Rab-34 is a small GTPase of the Ras-related Rab family, whose members regulate membrane traffic. The site considered here is an exposed loop with its neighbouring helices and strand, together with a loop near the start of the chain. The binder is a 116-residue nanobody. All structures described are computer models, and the effects on binding are predictions drawn from those models rather than measurements.

Target sequence: MNILAPVRRDRVLAELPQCLRKEAALHVRKDFHPRVTCACQEHRTGTVGFKISKVIVVGDLSVGKTCLINRFCKDTFDKNYKATIGVDFEMERFEVLGVPFSLQLWDPAGQERFKCIASTYYRGAQAIIIVFNLNDVASLEHTRQWLADALKENDPASVLLFLVGSKKDLSTPAQYALMEKDALKVAQEIKAEYWAVSSLTGENVREFFFRVAALTFEANVLAELEKSGARRIGDVVRECLSGRGWQGARGPSGPCCTSVPCFFRHQQ

Starting nanobody: QLQLVESGGGLVQAGGSMRLSCAASGTLDYKAMGWHRQAPGKQRELVAKIFSFLPQYDDSVKGRFTISRDNTKNTVYLQMNSLKVEDTAVYYCAASVRDYNVTTYWGQGTQVTVSS

Folding the sequences together gives this model.
């Protein structure tokens, strides 16, 4: 019933988008996790809805966060900066491995100028995109503090981190090579995946957000699979009284507890 | 297979200090390392963890405990100052990696006993 407009054809992902630089990537695997692929094939009804991944964007005022989001979501570039009151976000719908998925991109919209970004902006993020200007060394140095602030509300072990150099169009190849060396070191230090983009030309923007969508989707599916396993195992049967086969909760071999022991550990 | 080896526990008088160490075997680059503790009859609880250069502390130990990490040795340290009797517990080292999911590995634990 809640059918939105059809997903744009360029937002249908059948393959795992690859990283930009192997030296600073969350991983270099070529394919989605086999359990994710399997789960998507078995649940191709779209009934589960993996849901929405909250992605927050942080960085100095002048690094072009809003322009980056707008370039991807609206296929436009707007040089005019405008501040808004409150928190803005854009929803971008995908279909990944046949499953509907939405990426919720949060933009501080100028609030970072006054250092009054509310904790609700940070809370619950599945990914943090830390943006710096490829032509401004200070903005790269500031990324550490932006990370520290964002992690006050997020578990650093579970959140996906991306370090994005903006305004690549303003760099000569030689200037870019020098900045990239420093950026890769920062990305490695903070354990983030590095990307360089241009909102003006569109360079790497689509590829970057496709990578973010794929990785957050994969993380969401894996987390859901762990929750289902933990519920069957750690739930001693109380939650398995639903119609989905709780009659098997009397032992690990029951319908809802197939070959997994009832006292198997919760997700880690 | 990751192994975590704790050292440094033992008996100390209230007000004293103690330093725990935990070395992780292998070549994995751990996203986060830290310490949990479990007092008799209680649940295991976070004491401190460190991600990259960013420490986080439970409120009960802020200002008294300091966590640090030597990335070249994959070792995490917990400096415990101004120890109280209620700090008595088995302290467990923990290290987390992210492959597809977050996986947390645990040490065997080291006893810290604070006498009054």
């Amino acid at each position: 019933m809640n059918i939105l407009a059809p997903v744009r054809r360029d937002r249908v992902l059948a393959e795992l988008p690859q990283c930009l630089r192997k030296e600073a990537a969350l991983h270099v695997r070529k394919d989605f996790h086999p359990r994710v692929t399997c789960a998507c094939q078995e649940h191709r009804t779209g009934t589960v809805g993996f849901k929405i991944s909250k992605v927050i964007v942080v960085g100095d005022l002048s690094v072009g966060k809003t322009c980056l989001i707008n370039r991807f979501c609206k296929d436009t570039f707007d040089k005019n900066y405008k501040a808004t009151i409150g928190v803005d976000f854009e929803m971008e719908r995908f279909e990944v491995l046949g499953v509907p998925f939405s990426l919720q991109l949060w933009d501080p919209a100028g609030q970072e100028r006054f250092k009054c970004i509310a904790s609700t902006y940070y809370r619950g993020a599945q990914a943090i995109i830390i943006v710096f200007n490829l032509n401004d060394v200070a903005s790269l140095e500031h990324t550490r503090q932006w990370l520290a602030d964002a992690l006050k509300e997020n578990d650093p072990a579970s959140v996906l981190l991306f370090l994005v150099g903006s305004k690549k169009d303003l760099s000569t190849p030689a200037q870019y090579a020098l900045m990239e060396k420093d950026a890769l070191k920062v990305a490695q230090e903070i354990k983030a995946e590095y990307w360089a983009v241009s909102s003006l030309t569109g360079e790497n923007v689509r590829e970057f957000f496709f990578r973010v969508a794929a990785l957050t989707f994969e993380a969401n599916v894996l987390a859901e699979l762990e929750k289902s396993g933990a519920r069957r195992i750690g739930d001693v049967v109380r939650e398995c009284l639903s119609g989905r086969g709780w009659q098997g909760a009397r032992g690990p071999s029951g319908p809802c507890c197939t070959s997994v022991p009832c006292f198997f550990r919760h997700q880690q | 297979q990751l192994q975590l080896v704790e050292s440094g526990g033992g008996l100390v008088q209230a007000g004293g200090s103690m330093r725990l160490s935990c070395a992780a075997s292998g070549t994995l680059d751990y996203k986060a390392m830290g310490w949990h503790r479990q007092a008799p009859g209680k649940q295991r609880e976070l004491v401190a963890k460190i991600f990259s250069f960013l420490p986080q502390y439970d409120d009960s130990v802020k200002g008294r405990f300091t966590i640090s990490r030597d990335n070249t040795k994959n070792t995490v340290y917990l400096q415990m100052n101004s120890l109280k009797v209620e700090d008595t517990a088995v302290y467990y080292c923990a290290a987390s990696v992210r492959d597809y999911n977050v996986t947390t590995y645990w040490g065997q634990g080291t006893q810290v006993t604070v006498s009054s």

Residues are numbered sequentially along each chain, not by an antibody scheme. In the starting model, the nanobody's CDR1 meets target K191 and the loop around P156. CDR2 lies against a largely nonpolar patch that includes target L147, A148 and L151, while CDR3 reaches from target S158 to R29, H33 and E218. Each candidate is made from, and compared with, the parent: the best design up to that point.

With Y100E/V102T in CDR3, predicted affinity falls sharply. The parent's Y100 hydrogen-bonds to target R29 and rests against R29, H33, E218 and L222, while its V102 touches target A157 and S158. The candidate cannot be placed reliably, so its contacts are unknown. Glutamate may be unwelcome beside target E218, but threonine also adds polarity to a packing position, and the two effects cannot be separated.

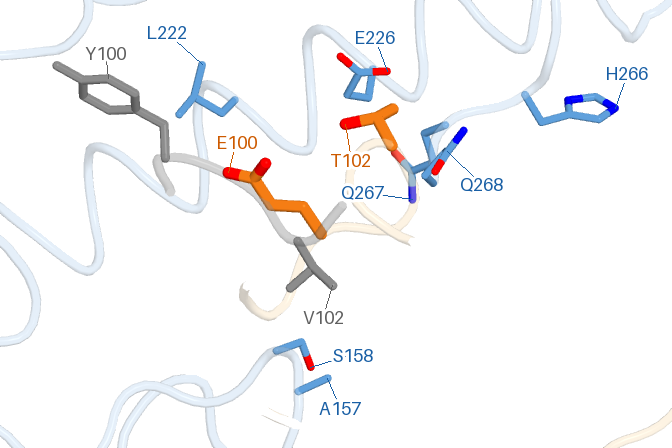
Y100E/V102T laid onto the parent's pose, with old side chains in gray, new ones in orange and target residues, including A157, S158 and L222, in blue. Each close-up shows one of several predicted models, with close polar atoms joined by dashes; only those that persist from model to model count as bonds in the text.

S52P/V102G is also expected to reduce affinity greatly. In the parent, S52 of CDR2 makes a hydrogen bond to the backbone of target E189. Proline lacks a hydrogen-bond donor and constrains the loop, and glycine removes the side chain that meets target A157 and S158. Either could be responsible, since no dependable model of the new complex emerges.

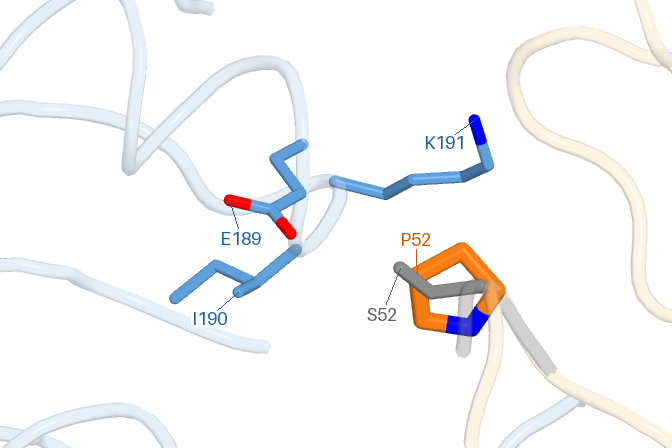
S52P superimposed on the parent's pose, near target E189, I190 and K191.

The pair R98S/Y100S brings a large fall in predicted affinity. The parent's R98 hydrogen-bonds to the backbone of target S158 and lies against L160, and its Y100 spans the surface from target R29 to L222. The new binding geometry is uncertain, but serine is probably too short to reproduce either set of contacts.

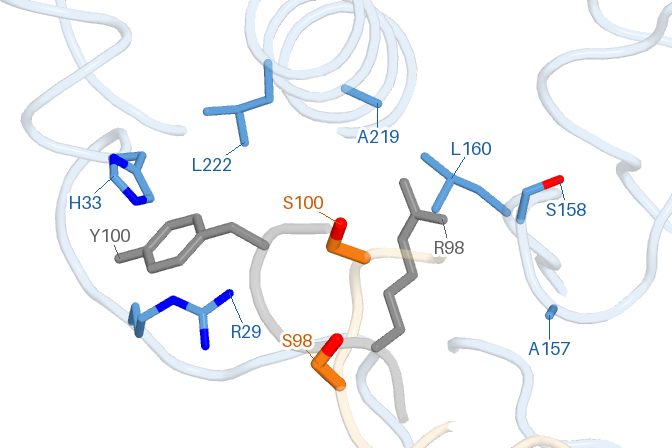
R98S/Y100S overlaid on the parent's pose, with target R29, H33, S158, L160 and L222.

For D99Y/V102P, predicted affinity falls. The parent's D99 holds target R29 through both a salt bridge and a backbone hydrogen bond. Tyrosine gives up the negative charge, and proline at 102 may bend CDR3 where it passes target A157 and S158. Both explanations are tentative, because the candidate has no well-defined placement.

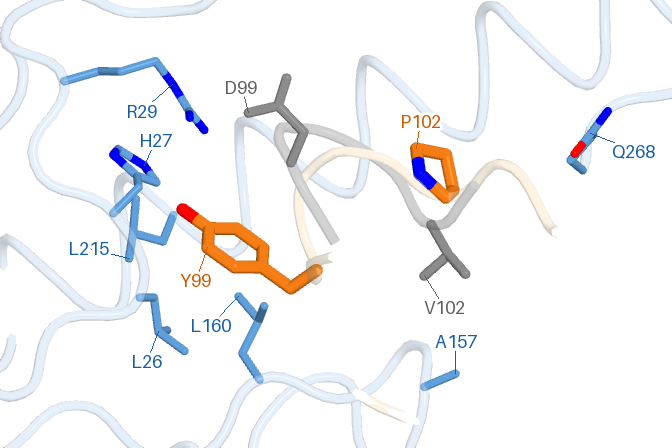
D99Y/V102P set onto the parent's pose, with target H27, R29, A157 and L160.

The single replacement Q56L in CDR2 is expected to reduce affinity. The parent's glutamine forms a hydrogen bond to the backbone of target L151, which a leucine side chain cannot do. Although the new contacts are unresolved, the result suggests that this position needs a polar group. A hydrophobic target residue can still present a polar backbone to its partner.

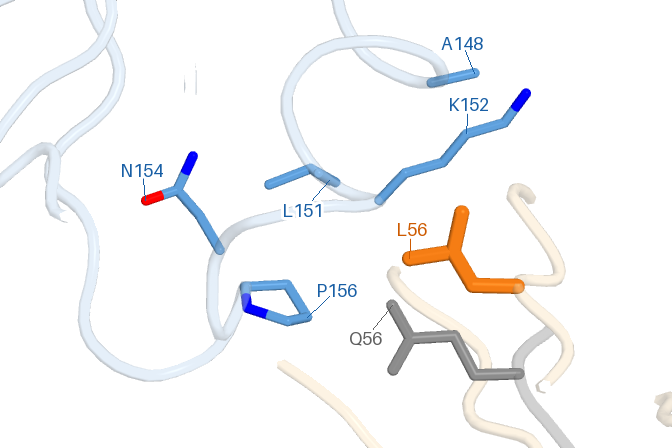
Q56L beside target L151, K152, N154 and P156.

R98S on its own lowers predicted affinity. Arginine offers a polar tip and a long stem, which in the parent engage the backbone of target S158 and the neighbouring L160. The candidate yields no trustworthy complex, but lost reach is a plausible cause. The fall is smaller than with R98S/Y100S, implying that serine at 100 carries a cost of its own in that pair.

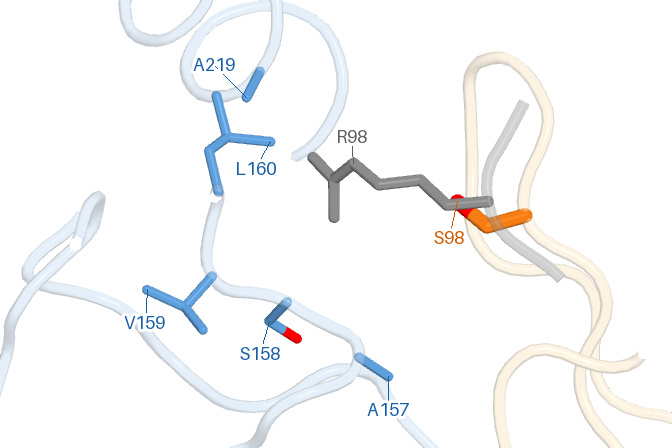
R98S with target A157, S158, V159 and L160.

When CDR2 carries F51I/F53Y, predicted affinity drops steeply. The parent's F51 sits among target L151, P156, L161 and K191, and its F53 leans on target R144 and E189. Isoleucine branches close to the backbone and may fit the first site poorly, while tyrosine adds a hydroxyl that the second must accommodate. Without a reliable structure, neither can be singled out.

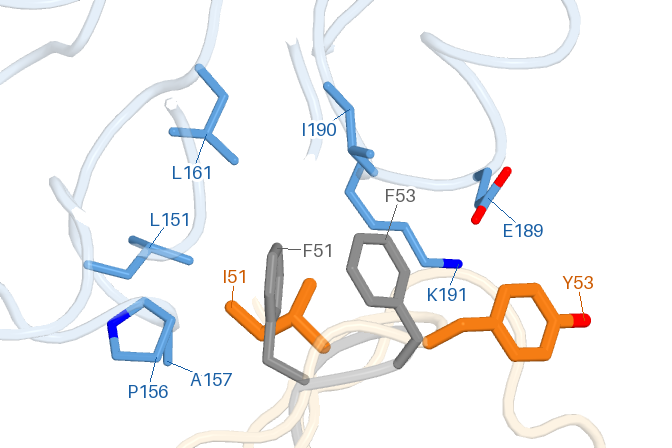
F51I/F53Y among target L151, P156, L161, E189 and K191.

K49Y/F51V leads to much lower predicted affinity. The parent's K49 forms a salt bridge with target D155 and touches P156. Tyrosine cannot supply that charge, and valine at 51 offers far less nonpolar surface than phenylalanine. The candidate's position on the target is unsettled, but it plausibly loses both an ion pair and the packing beside it.

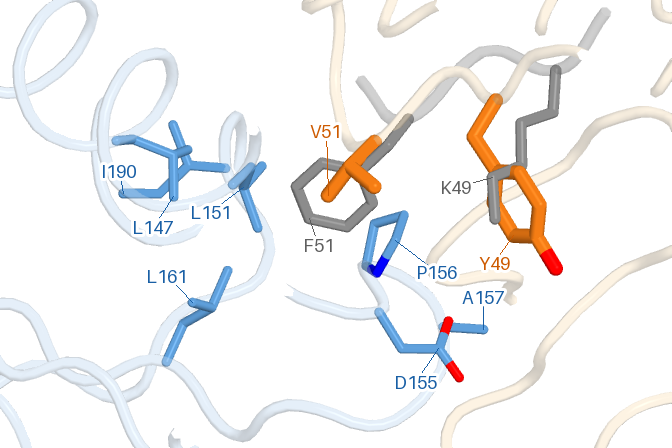
K49Y/F51V with target L151, D155, P156 and L161.

L54Y leaves predicted affinity essentially unchanged, and the parent is retained. Leucine at this CDR2 position touches target L147 and A148. Tyrosine keeps those contacts, extends to target R144 and L151, and hydrogen-bonds to the R144 backbone. The added contacts do not explain the level result, though the cost of taking a hydroxyl out of water may offset them.

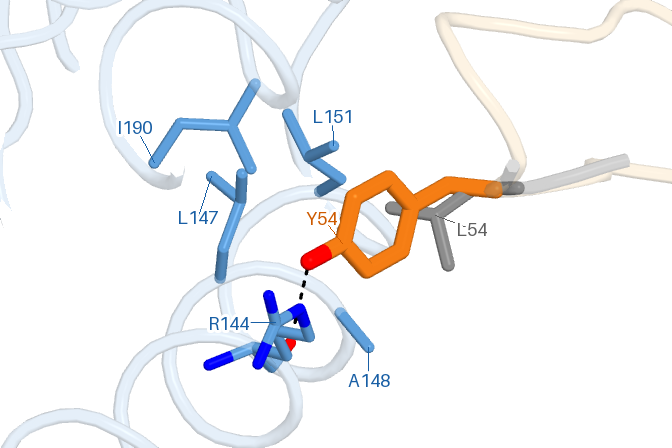
L54Y against target R144, L147, A148 and L151.

Y30E/F53K is expected to reduce affinity severely. In the parent, Y30 of CDR1 only grazes target K191, whereas F53 lies against target R144 and E189. Lysine at 53 would replace a flat ring with a positive charge near target R144, which may be unfavorable despite the nearby glutamate. The modelled placement is too uncertain to confirm this, and Y30E may contribute.

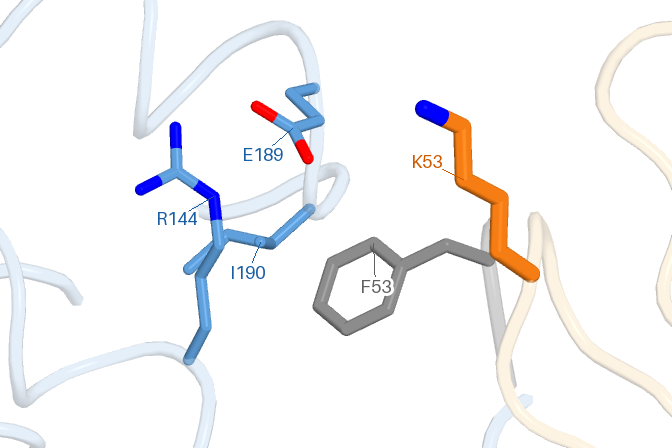
F53K near target R144, E189 and I190.

With S96V/Y100L in CDR3, predicted affinity declines. The parent's S96 makes only marginal contact with target A157, so valine there might act through the shape of the loop. Leucine at 100 keeps some bulk, but its side chain cannot hydrogen-bond to target R29 and may suit the polar surroundings poorly. No secure model is available to distinguish these possibilities.

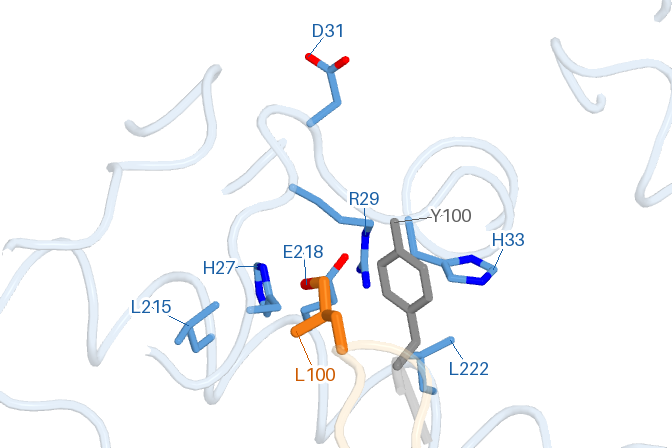
Y100L with target R29, H33, E218 and L222.

D99W/Y100E produces a large drop in predicted affinity. Tryptophan removes the charge that pairs with target R29, and glutamate again replaces the ring next to target E218. The new contacts cannot be established, but shifting the acidic residue one step along CDR3 does not appear to compensate for these losses.

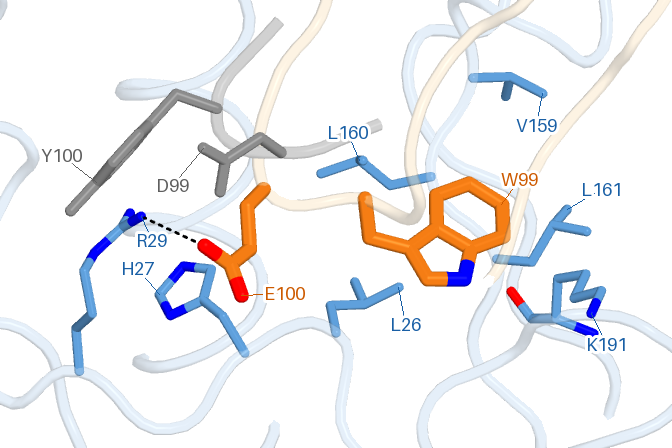
D99W/Y100E with target L26, H27, R29 and L160.

With L54V/N101T, predicted affinity rises, and this candidate becomes the parent. Valine at 54 retains target L147 and A148 and adds L151, while the nanobody's F51 gains contact with target L147. In CDR3, threonine only brushes target L222, on which asparagine rested, and the nanobody's D99 loses its backbone hydrogen bond to target R29. Closer seating of CDR2 on the nonpolar patch may outweigh these losses, although neither replacement is tested alone.

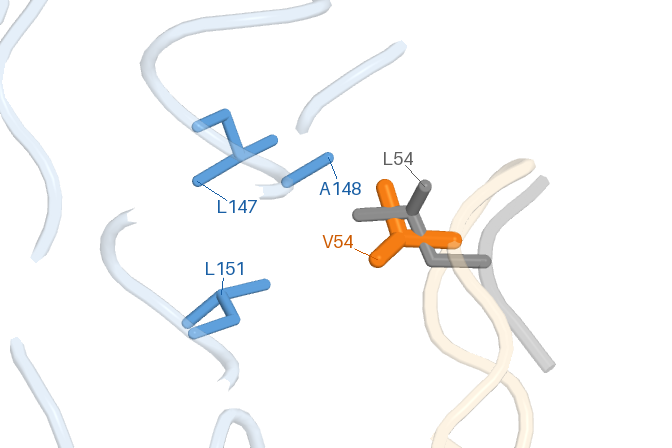
L54V against target L147, A148 and L151.

S52Y/V54I makes little difference to predicted affinity and is not carried forward. Tyrosine at 52 exchanges serine's bond to the backbone of target E189 for hydrogen bonds to R144 and E189, and it lies against E189 and I190. Isoleucine at 54 keeps target L147 and A148 but loses L151. The nanobody's F51 and F53 also part from target K191 and E189, respectively, so gains and losses seem to cancel.

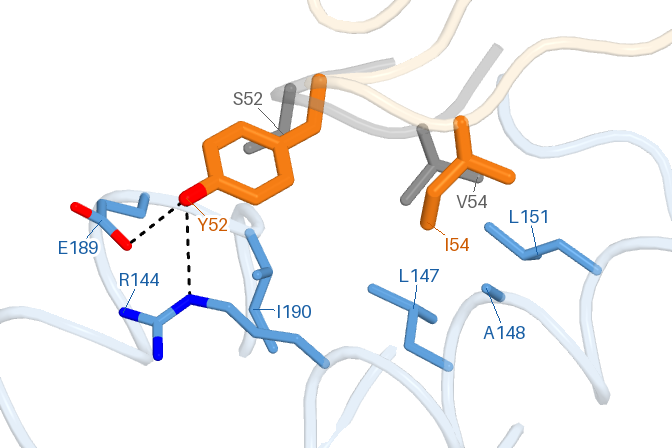
S52Y/V54I with target R144, L147, A148, E189 and I190.

Y100R is expected to enhance affinity greatly, and it joins L54V/N101T in the parent. Before the replacement, tyrosine lies against target R29, H33, E218 and L222. Arginine gives up L222, keeps the others and reaches target H27. It also forms a salt bridge with target E218 and a hydrogen bond to the backbone of D31, which apparently outweigh the nearby positive charge of target R29. A preference for a long, positive hydrogen-bond donor would also fit the poor predictions for candidates bearing glutamate, serine or leucine here, though each of those has a second replacement.

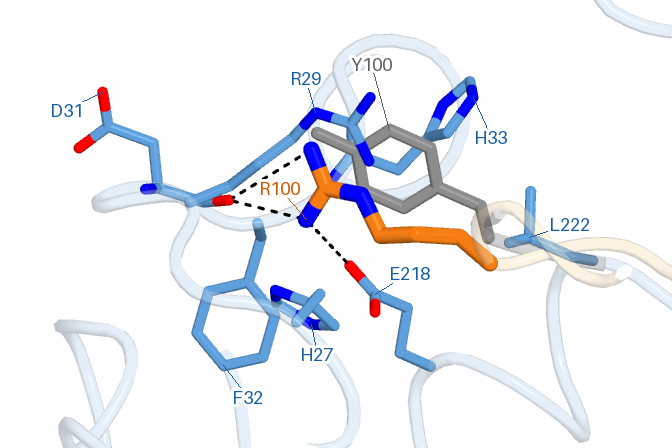
Y100R among target H27, R29, D31, H33 and E218.

A32V/F51L raises predicted affinity, and both replacements pass into the parent. In CDR1, alanine scarcely reaches target A157, whereas valine sits against both P156 and A157. Leucine at 51 keeps phenylalanine's contacts with target L151, P156 and I190 but loses L161 and K191. Nearby, the nanobody's K31 gains a hydrogen bond to the backbone of target A157, and its S52 settles against target E189. On the other side of the balance, its R100 leaves target H27 and its framework R69 approaches the like-charged target K191. A snugger fit around the target loop may explain the gain, which belongs to the pair. An aromatic ring at 51 is evidently dispensable in this setting.

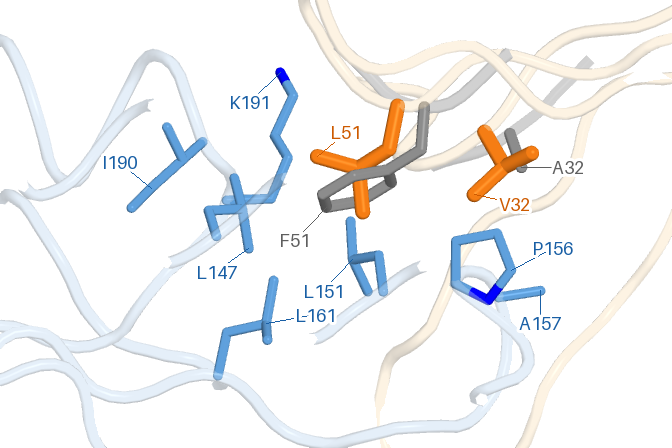
A32V/F51L with target L151, P156, A157 and I190.

With R98I, predicted affinity falls sharply, and the parent stands. Arginine hydrogen-bonds to the backbone of target S158 and lies along S158 and L160. Isoleucine instead touches target R144, on another part of the site, which suggests that the modelled nanobody has shifted. Its K31, L51 and S52 also lose their packing against target A157, I190 and E189, respectively. Taken with R98S, this suggests that arginine's length and polar tip help hold the interface in register.

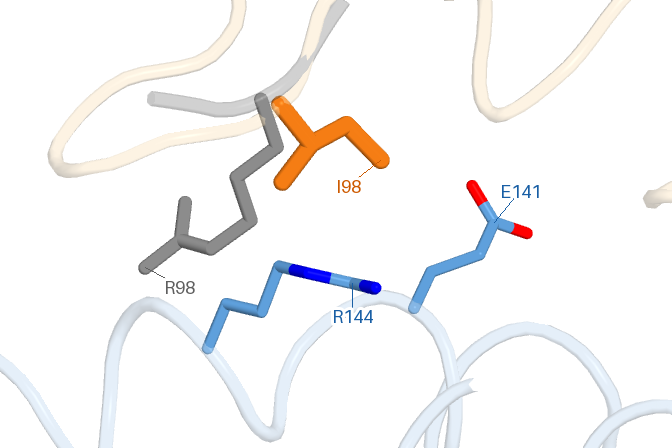
R98I near target E141 and R144, with the parent laid onto the candidate's pose.

The best design of the series carries A32V/F51L/L54V/Y100R/N101T. Its predicted affinity is far higher than that of the starting nanobody, and its interface is modelled with confidence.

Final nanobody: QLQLVESGGGLVQAGGSMRLSCAASGTLDYKVMGWHRQAPGKQRELVAKILSFVPQYDDSVKGRFTISRDNTKNTVYLQMNSLKVEDTAVYYCAASVRDRTVTTYWGQGTQVTVSS

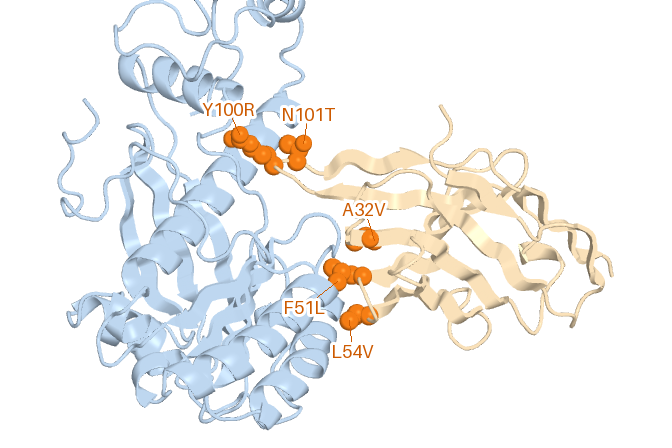
The whole final complex, with the target in pale blue, the nanobody in pale orange and the side chains that differ from the start as orange spheres.

The predictions favor a binder that combines backbone recognition with compact nonpolar packing. Long polar side chains at nanobody positions 31, 56 and 98 accompany hydrogen bonds to the target backbone between L151 and V159, and single replacements support keeping Q56 and R98. Moderate aliphatic side chains, V32, L51 and V54, cover target L147, A148, L151, P156 and A157, though their support comes from paired replacements. The nanobody's F53 and V102 add packing on target R144 and on A157 and S158. Around these contacts, the models pair nanobody D29, K49, D99 and R100 with target K191, D155, R29 and E218, respectively, with arginine at 100 giving the clearest individual gain.

The predictions disfavor leucine at 56 and a short or nonpolar residue at 98. Less certainly, because the changes come in pairs, they disfavor removing the charge at 49 or 99, isoleucine or valine at 51, tyrosine or lysine at 53, glutamate, serine or leucine at 100, proline at 52, and giving up valine at 102. Tyrosine at 52 or 54 adds contacts in candidates whose predicted affinity stays level, so this surface appears to reward matched shape and charge more than added bulk.